# Designing a Minibinder for Chromosomal Protein MC1

The target is chromosomal protein MC1 from Halobacteria: MVREDGKRNFVMLEDGEKTKQFTGEMPRQAALKAARRLDGYESYDSESDAEADPTEIRLLERGTDRVHIYHAWAWEDTAPNTKPGWMKENNVSSVMRGNVSKQRIEHTDT

The starting binder has 66 residues: SIEEALRSGDDDDMLVAAGEVVEREGKDAARRFLRELDPDDETTTYSTNTTTLINYLYLVLDYYDQ

Predicted structure:
């Protein structure tokens, strides 16, 4: 497939069931998108606190039998003092941030 | 600038620089730049600043995809 030159499709699995789909040139990009969709970012106001309670993310790469396993965490962070152009409204006040740690690849039977 | 932000290690400067790349250069250009920064060789270890910039570029791209 010529269209696979930098784009890959990943489906998040919850209890073995396909849920949300993410695209990315690398699994890490898809994992970061998934991390920012985690519930509970309002429970953490620092990466250190969030990192202590990671969530497992399972991403099936479509067209393969590979499931990419990441640990993910997310937290709410304050917007920078120096605002970028899209954040000029003085209180785009917090942003949802996420990070991931690659764990392993598992293979499905199907 | 990206280079100045990376040199300083200031998270805010890196987020602003990431936003400017996407706004000024467009989404496709930013993705191409990301491919150079974050190559598909899972063995590469990045500095904290480079990892932060990569994550911020993805964050900004995700923001504009909503």
């Amino acid at each position: 497939m010529v269209r696979e030159d930098g784009k890959r499709n990943f489906v998040m699995l919850e209890d073995g069931e396909k849920t949300k789909q993410f695209t990315g040139e690398m699994p890490r990009q898809a994992a970061l998108k998934a991390a920012r969709r985690l519930d509970g970012y309002e429970s953490y106001d620092s990466e250190s606190d969030a990192e202590a309670d990671p969530t497992e993310i399972r991403l099936l790469e479509r067209g393969t039998d590979r499931v990419h396993i990441y640990h993910a965490w997310a937290w709410e962070d304050t917007a920078p003092n120096t605002k970028p152009g899209w954040m000029k409204e003085n209180n785009v006040s917090s942003v949802m941030r996420g990070n991931v740690s690659k764990q392993r690849i598992e293979h499905t039977d199907t | 600038s990206i280079e100045e932000a990376l040199r300083s290690g200031d998270d805010d400067d890196m987020l602003v620089a990431a936003g400017e790349v996407v706004e000024r250069e467009g989404k496709d250009a930013a993705r191409r730049f990301l491919r150079e920064l974050d190559p598909d060789d899972e063995t590469t270890t990045y500095s904290t600043n480079t990892t932060t910039l990569i994550n911020y570029l993805y964050l900004v791209l995700d923001y504009y995809d909503q």

The target site includes a helical stretch from Arg28 to Arg37, a region from Asp77 to Asn90 containing Pro80 and Trp86, and strand residues such as Tyr70, Val95 and Arg97. All structures and binding effects here are computed predictions, not measurements. Each variant is compared with the working design, the best one so far.

## 1. Tyr56Glu

Is the binder with Tyr56Glu predicted to be weaker or stronger?

Stronger. The starting design cannot be placed reliably on the target, but this variant can. Glu56, in binder helix 4, forms a salt bridge with target Arg97, which probably helps anchor it. This becomes the working design.

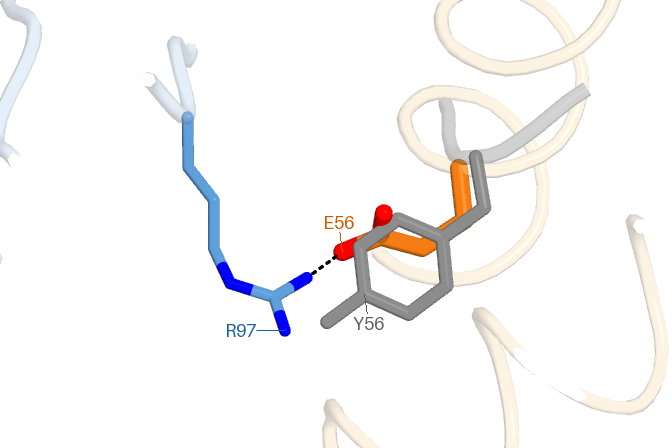
Tyr56Glu beside target Arg97, with the old side chain gray, the new one orange and target residues blue. Throughout, dashed lines are the polar contacts of just the one model drawn; the discussion ignores those that don't recur across predictions.

## 2. Leu61Glu

Is Leu61Glu a predicted gain, a loss, or neutral for binding?

A large loss. Leu61, in binder helix 4, only grazes target Gln29, yet glutamate leaves no dependable binding position. So slight a contact does not explain this; the leucine may support the binder's own fold. Leu61 stays.

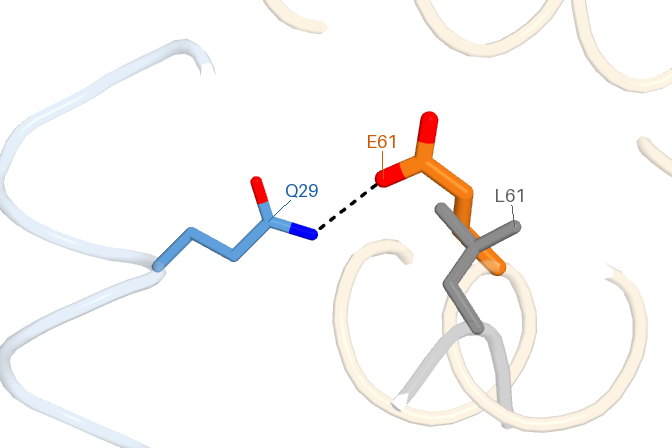
Leu61Glu with target Gln29.

## 3. Leu59Asp

Is Leu59Asp expected to be good or bad for binding?

Very bad. Leu59, in binder helix 4, rests against target Arg36, and with aspartate the placement becomes uncertain. An acid might seem a natural partner for arginine, but this spot apparently needs nonpolar bulk, and aspartate also suits helices poorly. Leu59 stays.

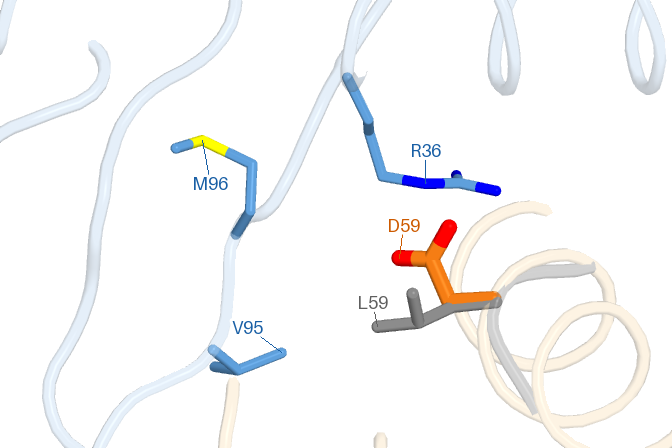
Leu59Asp, overlaid on the earlier design's pose, with target Arg36, Val95 and Met96.

## 4. Arg35Ser, Tyr58Arg and Asp62Ser

Do Arg35Ser, Tyr58Arg and Asp62Ser together cost any predicted binding?

Yes, a great deal, and the variant has no reliable placement. Arg35, in binder helix 3, forms a salt bridge with target Glu25. In helix 4, Tyr58 lies against target Arg28, Gln29 and Leu32, while Asp62 hydrogen-bonds to target Gln29, touches Lys33 and pairs with Arg36. Losing those charge pairs or adding arginine beside a basic helix could each hurt, but the effects cannot be separated. None of the changes is kept.

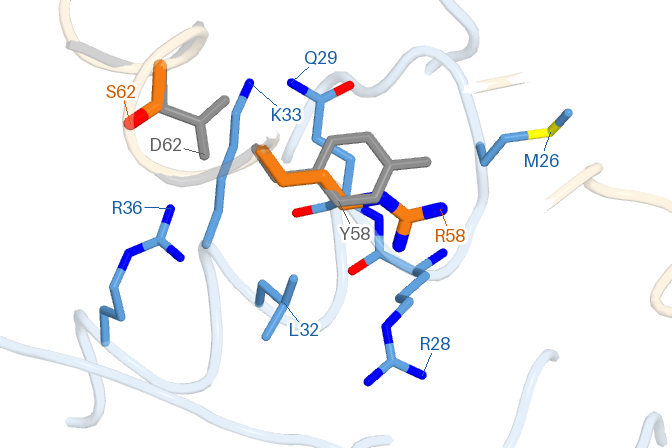
Tyr58Arg and Asp62Ser, overlaid on the earlier design's pose, with target Arg28, Gln29, Leu32, Lys33 and Arg36.

## 5. Asp12Asn

Is predicted binding diminished in the Asp12Asn variant?

No, it is enhanced. Asp12, in binder helix 2, forms a salt bridge with target Arg97 but sits near the like-charged target Asp77. Asparagine keeps the contact with target Pro80 and hydrogen-bonds to Arg97 and the Thr78 backbone, probably relieving repulsion without giving up polar contacts.

Binder Asp11 also gains a backbone hydrogen bond with target Arg97, and binder Tyr63 bonds to the target's Trp86 backbone. Asn12 joins the working design.

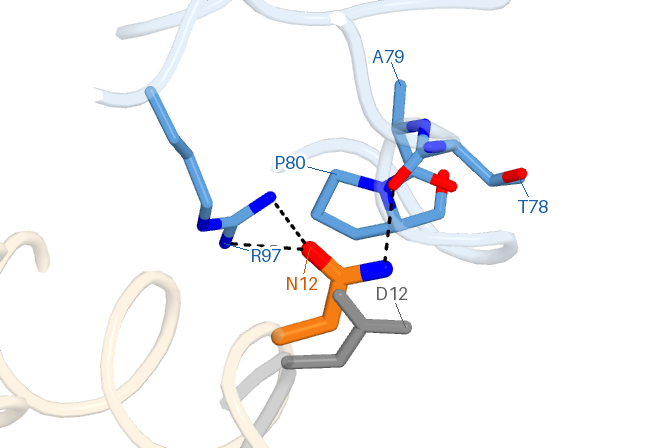
Asp12Asn with target Thr78, Ala79, Pro80 and Arg97.

## 6. Asp65Glu

Does Asp65Glu make the modelled binding weaker or stronger?

Neither; it is about the same. At this position near the end of binder helix 4, both acids form a salt bridge with target Lys7, so the extra length seems unimportant. The working design keeps Asp65.

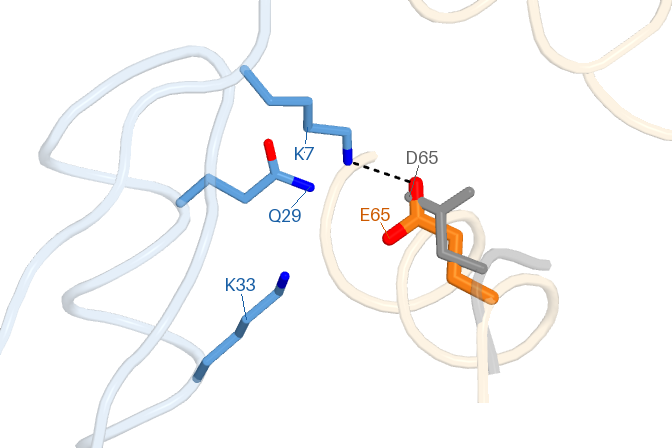
Asp65Glu with target Lys7, Gln29 and Lys33.

## 7. Tyr63Lys

Does Tyr63Lys count as a gain, a loss, or neutral in predicted binding?

A large loss. Tyr63, in binder helix 4, lies against target Trp86 and hydrogen-bonds to its backbone. With lysine, the binder has no well-defined position, probably because a flexible, charged chain replaces an aromatic surface poorly. The change is dropped.

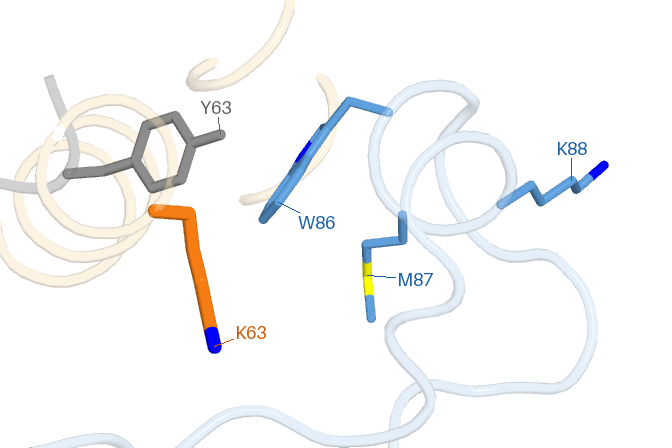
Tyr63Lys with target Trp86, Met87 and Lys88.

## 8. Leu15Tyr, Thr51Ile and Tyr63Phe

Are Leu15Tyr, Thr51Ile and Tyr63Phe together good or bad for predicted binding?

Good. In binder helix 2, Leu15 touches target Pro80 and Trp86, and the larger tyrosine also reaches Met87 and Val95. In helix 4, Ile51 only brushes target Arg28 and Asn99, as threonine does, while Phe63 stays against target Trp86 without the hydrogen bond.

The binder loop at positions 38–40 also shifts its contacts, with Pro39 and Asp40 meeting target Arg28, and binder Asp62 loses its bond to target Gln29. Wider nonpolar coverage is a plausible cause, though no single change can be credited. All three are carried forward.

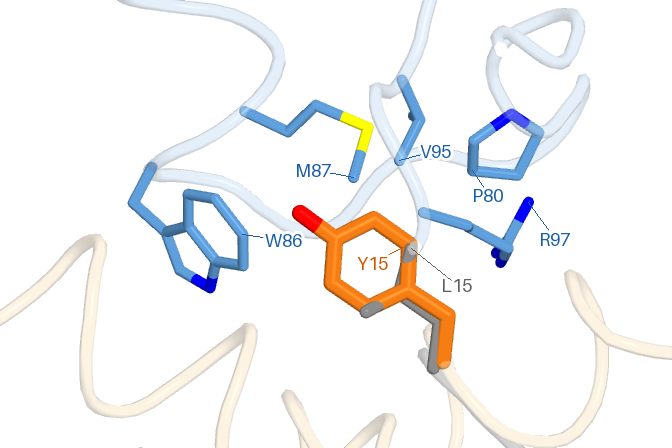
Leu15Tyr with target Pro80, Trp86, Met87, Val95 and Arg97.

## 9. Glu23Leu and Thr43Glu

Do Glu23Leu and Thr43Glu cost anything in expected binding?

Yes, much is lost. Glu23, in binder helix 2, touches target Trp86, whereas leucine meets Gly85 and Glu89 instead. Binder loop position 43 makes no lasting target contact either way. Binder Tyr15 gains contact with target Arg97 and binder Phe63 with target Asn90, but binder Asp11 loses its hold on Arg97. Helix 2 may sit less well, though either change could be responsible. Both are discarded.

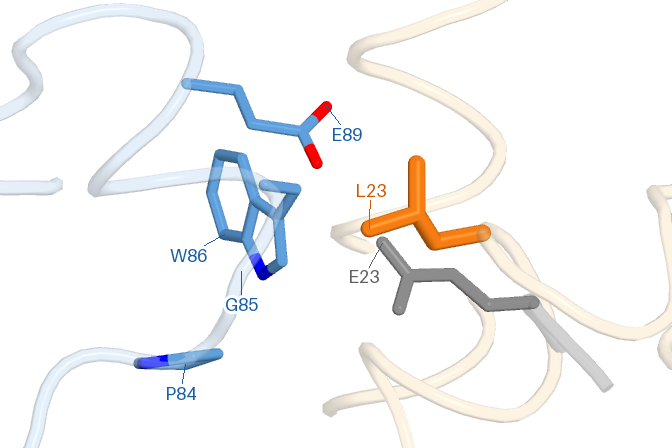
Glu23Leu with target Pro84, Gly85, Trp86 and Glu89.

## 10. Pro39Asp and Val60Ala

Is computed binding diminished with Pro39Asp and Val60Ala?

Yes, greatly, and the placement becomes unreliable. Binder Pro39, in a loop, rests on target Arg28, and binder Val60, in helix 4, rests on target Trp86. Removing proline may loosen the loop, while alanine may leave a gap beside the tryptophan; their shares are unknown. Neither is kept.

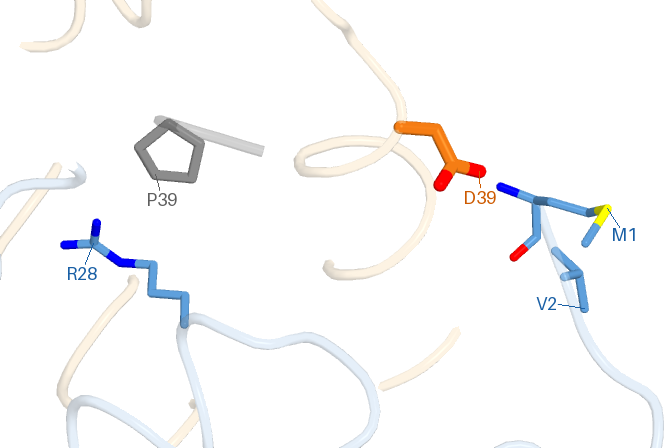
Pro39Asp, overlaid on the earlier design's pose, with target Met1, Val2 and Arg28.

## 11. Phe63Glu

Is the binder with Phe63Glu expected to be weaker or stronger?

Far weaker. Binder Phe63 sits against target Trp86, and glutamate leaves no trustworthy arrangement of the complex. Tyrosine and phenylalanine are both accommodated here while either charge does badly, suggesting that the ring is what matters. Phe63 stays.

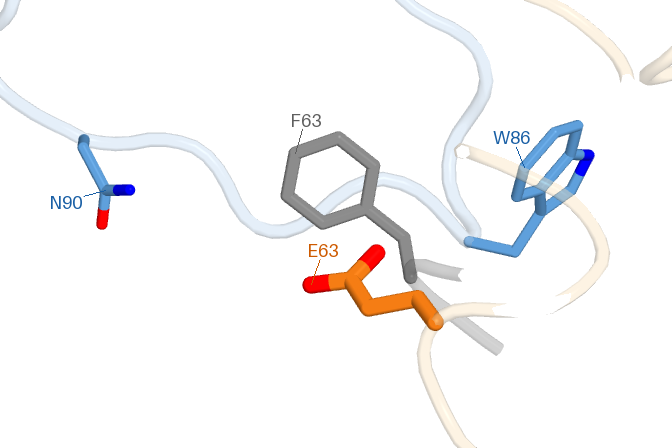
Phe63Glu with target Trp86 and Asn90.

## 12. Asp28Glu and Glu42Thr

Are Asp28Glu and Glu42Thr together a gain, a loss, or neutral for modelled binding?

A gain. Neither binder position, 28 in helix 3 or 42 in a loop, holds a steady target contact before or after. Binder Asp62 regains its hydrogen bond to target Gln29, while binder Tyr15 loses touch with target Val95. These contacts offer no clear explanation. Both changes enter the working design.

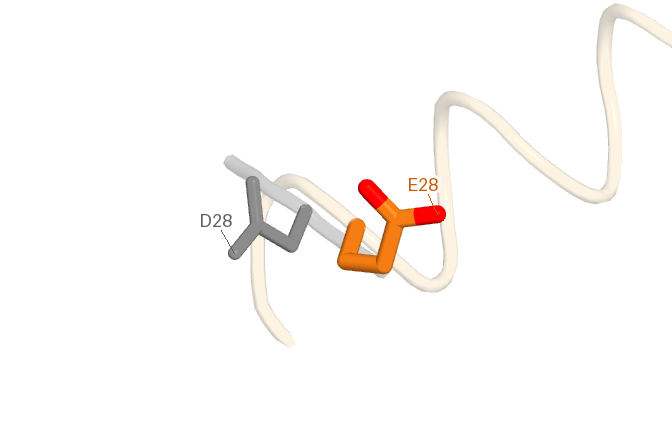
Asp28Glu, with no target residue close enough to be drawn.

## 13. Arg31Met and Asp38Asn

Is the pairing of Arg31Met and Asp38Asn predicted to be good or bad for binding?

Good. Arg31, in binder helix 3, forms a salt bridge with target Glu25 but lies near the positive target Lys7. Methionine still touches Glu25 and carries no charge. Binder loop residue 38 trades contact with target Met26 for a light touch on Arg28, and binder Asp62 swaps its bond to target Gln29 for a salt bridge with Arg37. Reduced repulsion may contribute, but neither change is tested alone. Both are kept.

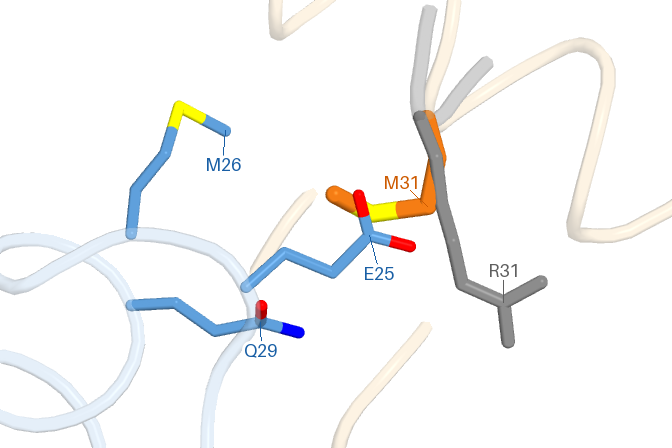
Arg31Met with target Glu25, Met26 and Gln29.

## 14. Asn12Met

Does Asn12Met cost any predicted binding?

Yes, binding weakens. Binder Met12 touches target Asp77, Ala79, Pro80 and Val95, but cannot make asparagine's hydrogen bonds to the Thr78 backbone and Arg97. Binder Tyr15 and Glu56 also lose packing against target Pro80 and Arg97, respectively. Given the aspartate result, this position seems to prefer a neutral side chain that can hydrogen-bond. Asn12 stays.

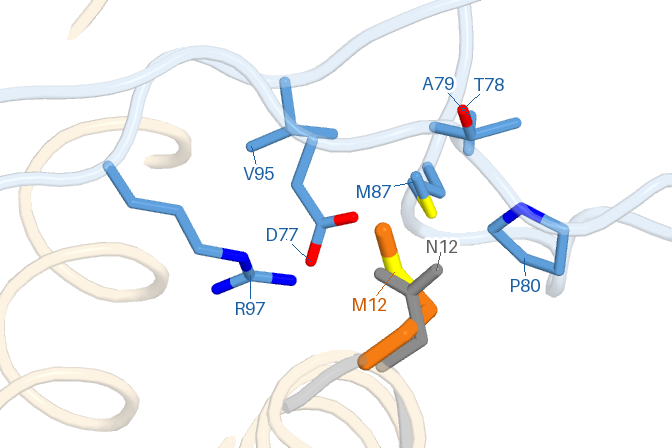
Asn12Met with target Asp77, Thr78, Ala79, Pro80, Val95 and Arg97.

## 15. Asp40Glu

Is predicted binding diminished in the Asp40Glu variant?

Yes, sharply. In its loop, binder Asp40 forms a salt bridge with target Arg28, hydrogen-bonds to Tyr70 and touches Lys102. Glutamate keeps the charge, yet the binder can no longer be placed with confidence. Unlike position 65, this spot appears to need the shorter acid's geometry. Asp40 stays.

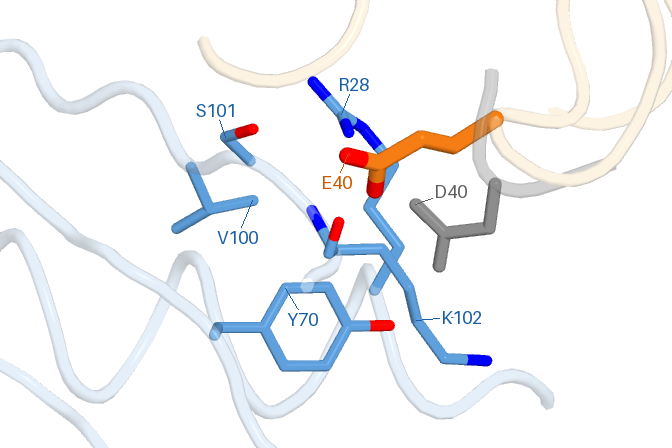
Asp40Glu, overlaid on the earlier design's pose, with target Arg28, Tyr70 and Lys102.

## 16. Asp40Trp and Tyr58Gln

With Asp40Trp and Tyr58Gln, is computed binding weaker or stronger?

Much weaker. Binder Trp40 touches target Met26 in place of aspartate's network with Arg28, Tyr70 and Lys102. Binder Gln58 keeps tyrosine's contacts with target Gln29 and Leu32 but loses Met26.

Binder Pro39 also leaves target Arg28 and binder Asp62 loses target Arg37, although binder Asp11 gains a salt bridge with target Arg97. Losing the Asp40 network is a likely factor, but Gln58 may contribute. Both changes are dropped.

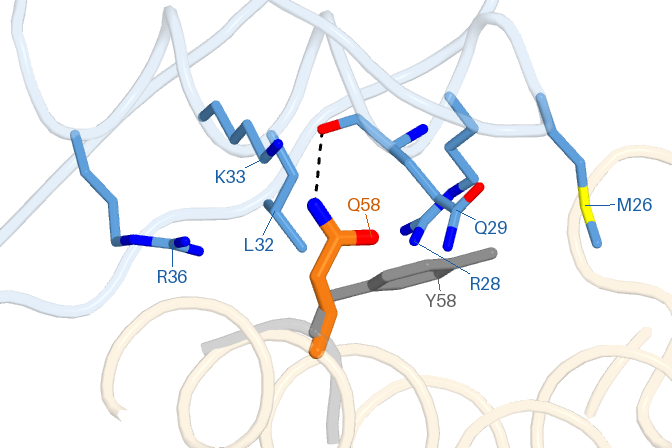
Tyr58Gln with target Met26, Arg28, Gln29, Leu32, Lys33 and Arg36.

## What the target wants

The best design is variant 13, with a confidently modelled interface and far better predicted binding than the start. It carries Asp12Asn, Leu15Tyr, Asp28Glu, Arg31Met, Asp38Asn, Glu42Thr, Thr51Ile, Tyr56Glu and Tyr63Phe.

Its sequence is: SIEEALRSGDDNDMYVAAGEVVEREGKEAAMRFLRELNPDDTTTTYSTNTITLINELYLVLDFYDQ

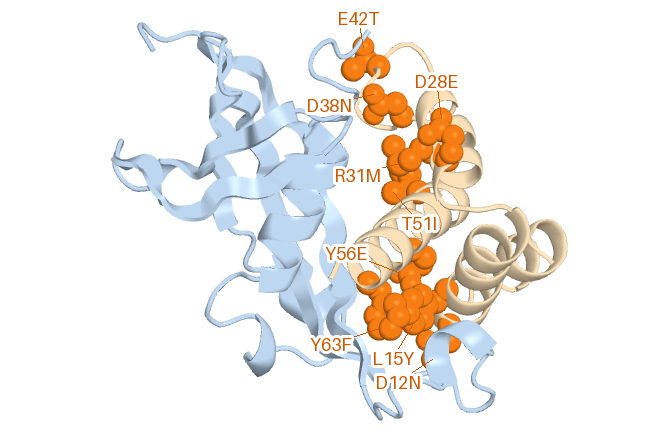
The final complex, with the target pale blue, the binder pale orange and side chains that differ from the start as orange spheres.

The predictions favor an aromatic ring at binder position 63 against target Trp86, which binder Tyr15, Glu23, Val60 and Tyr64 also surround. Near target Arg97, they favor glutamate at binder position 56 and a neutral hydrogen-bonding residue at 12. They also favor the short aspartate at binder position 40, facing target Arg28 and Tyr70, and leucine at 59, against target Arg36.

Binder Arg35, Pro39, Tyr58 and Asp62 hold the target's Glu25–Arg37 stretch and look worth retaining, although they are changed only in combinations. The predictions argue against charge at binder position 63, acids replacing Leu59 or Leu61, methionine at 12, and lengthening Asp40, even with its charge preserved.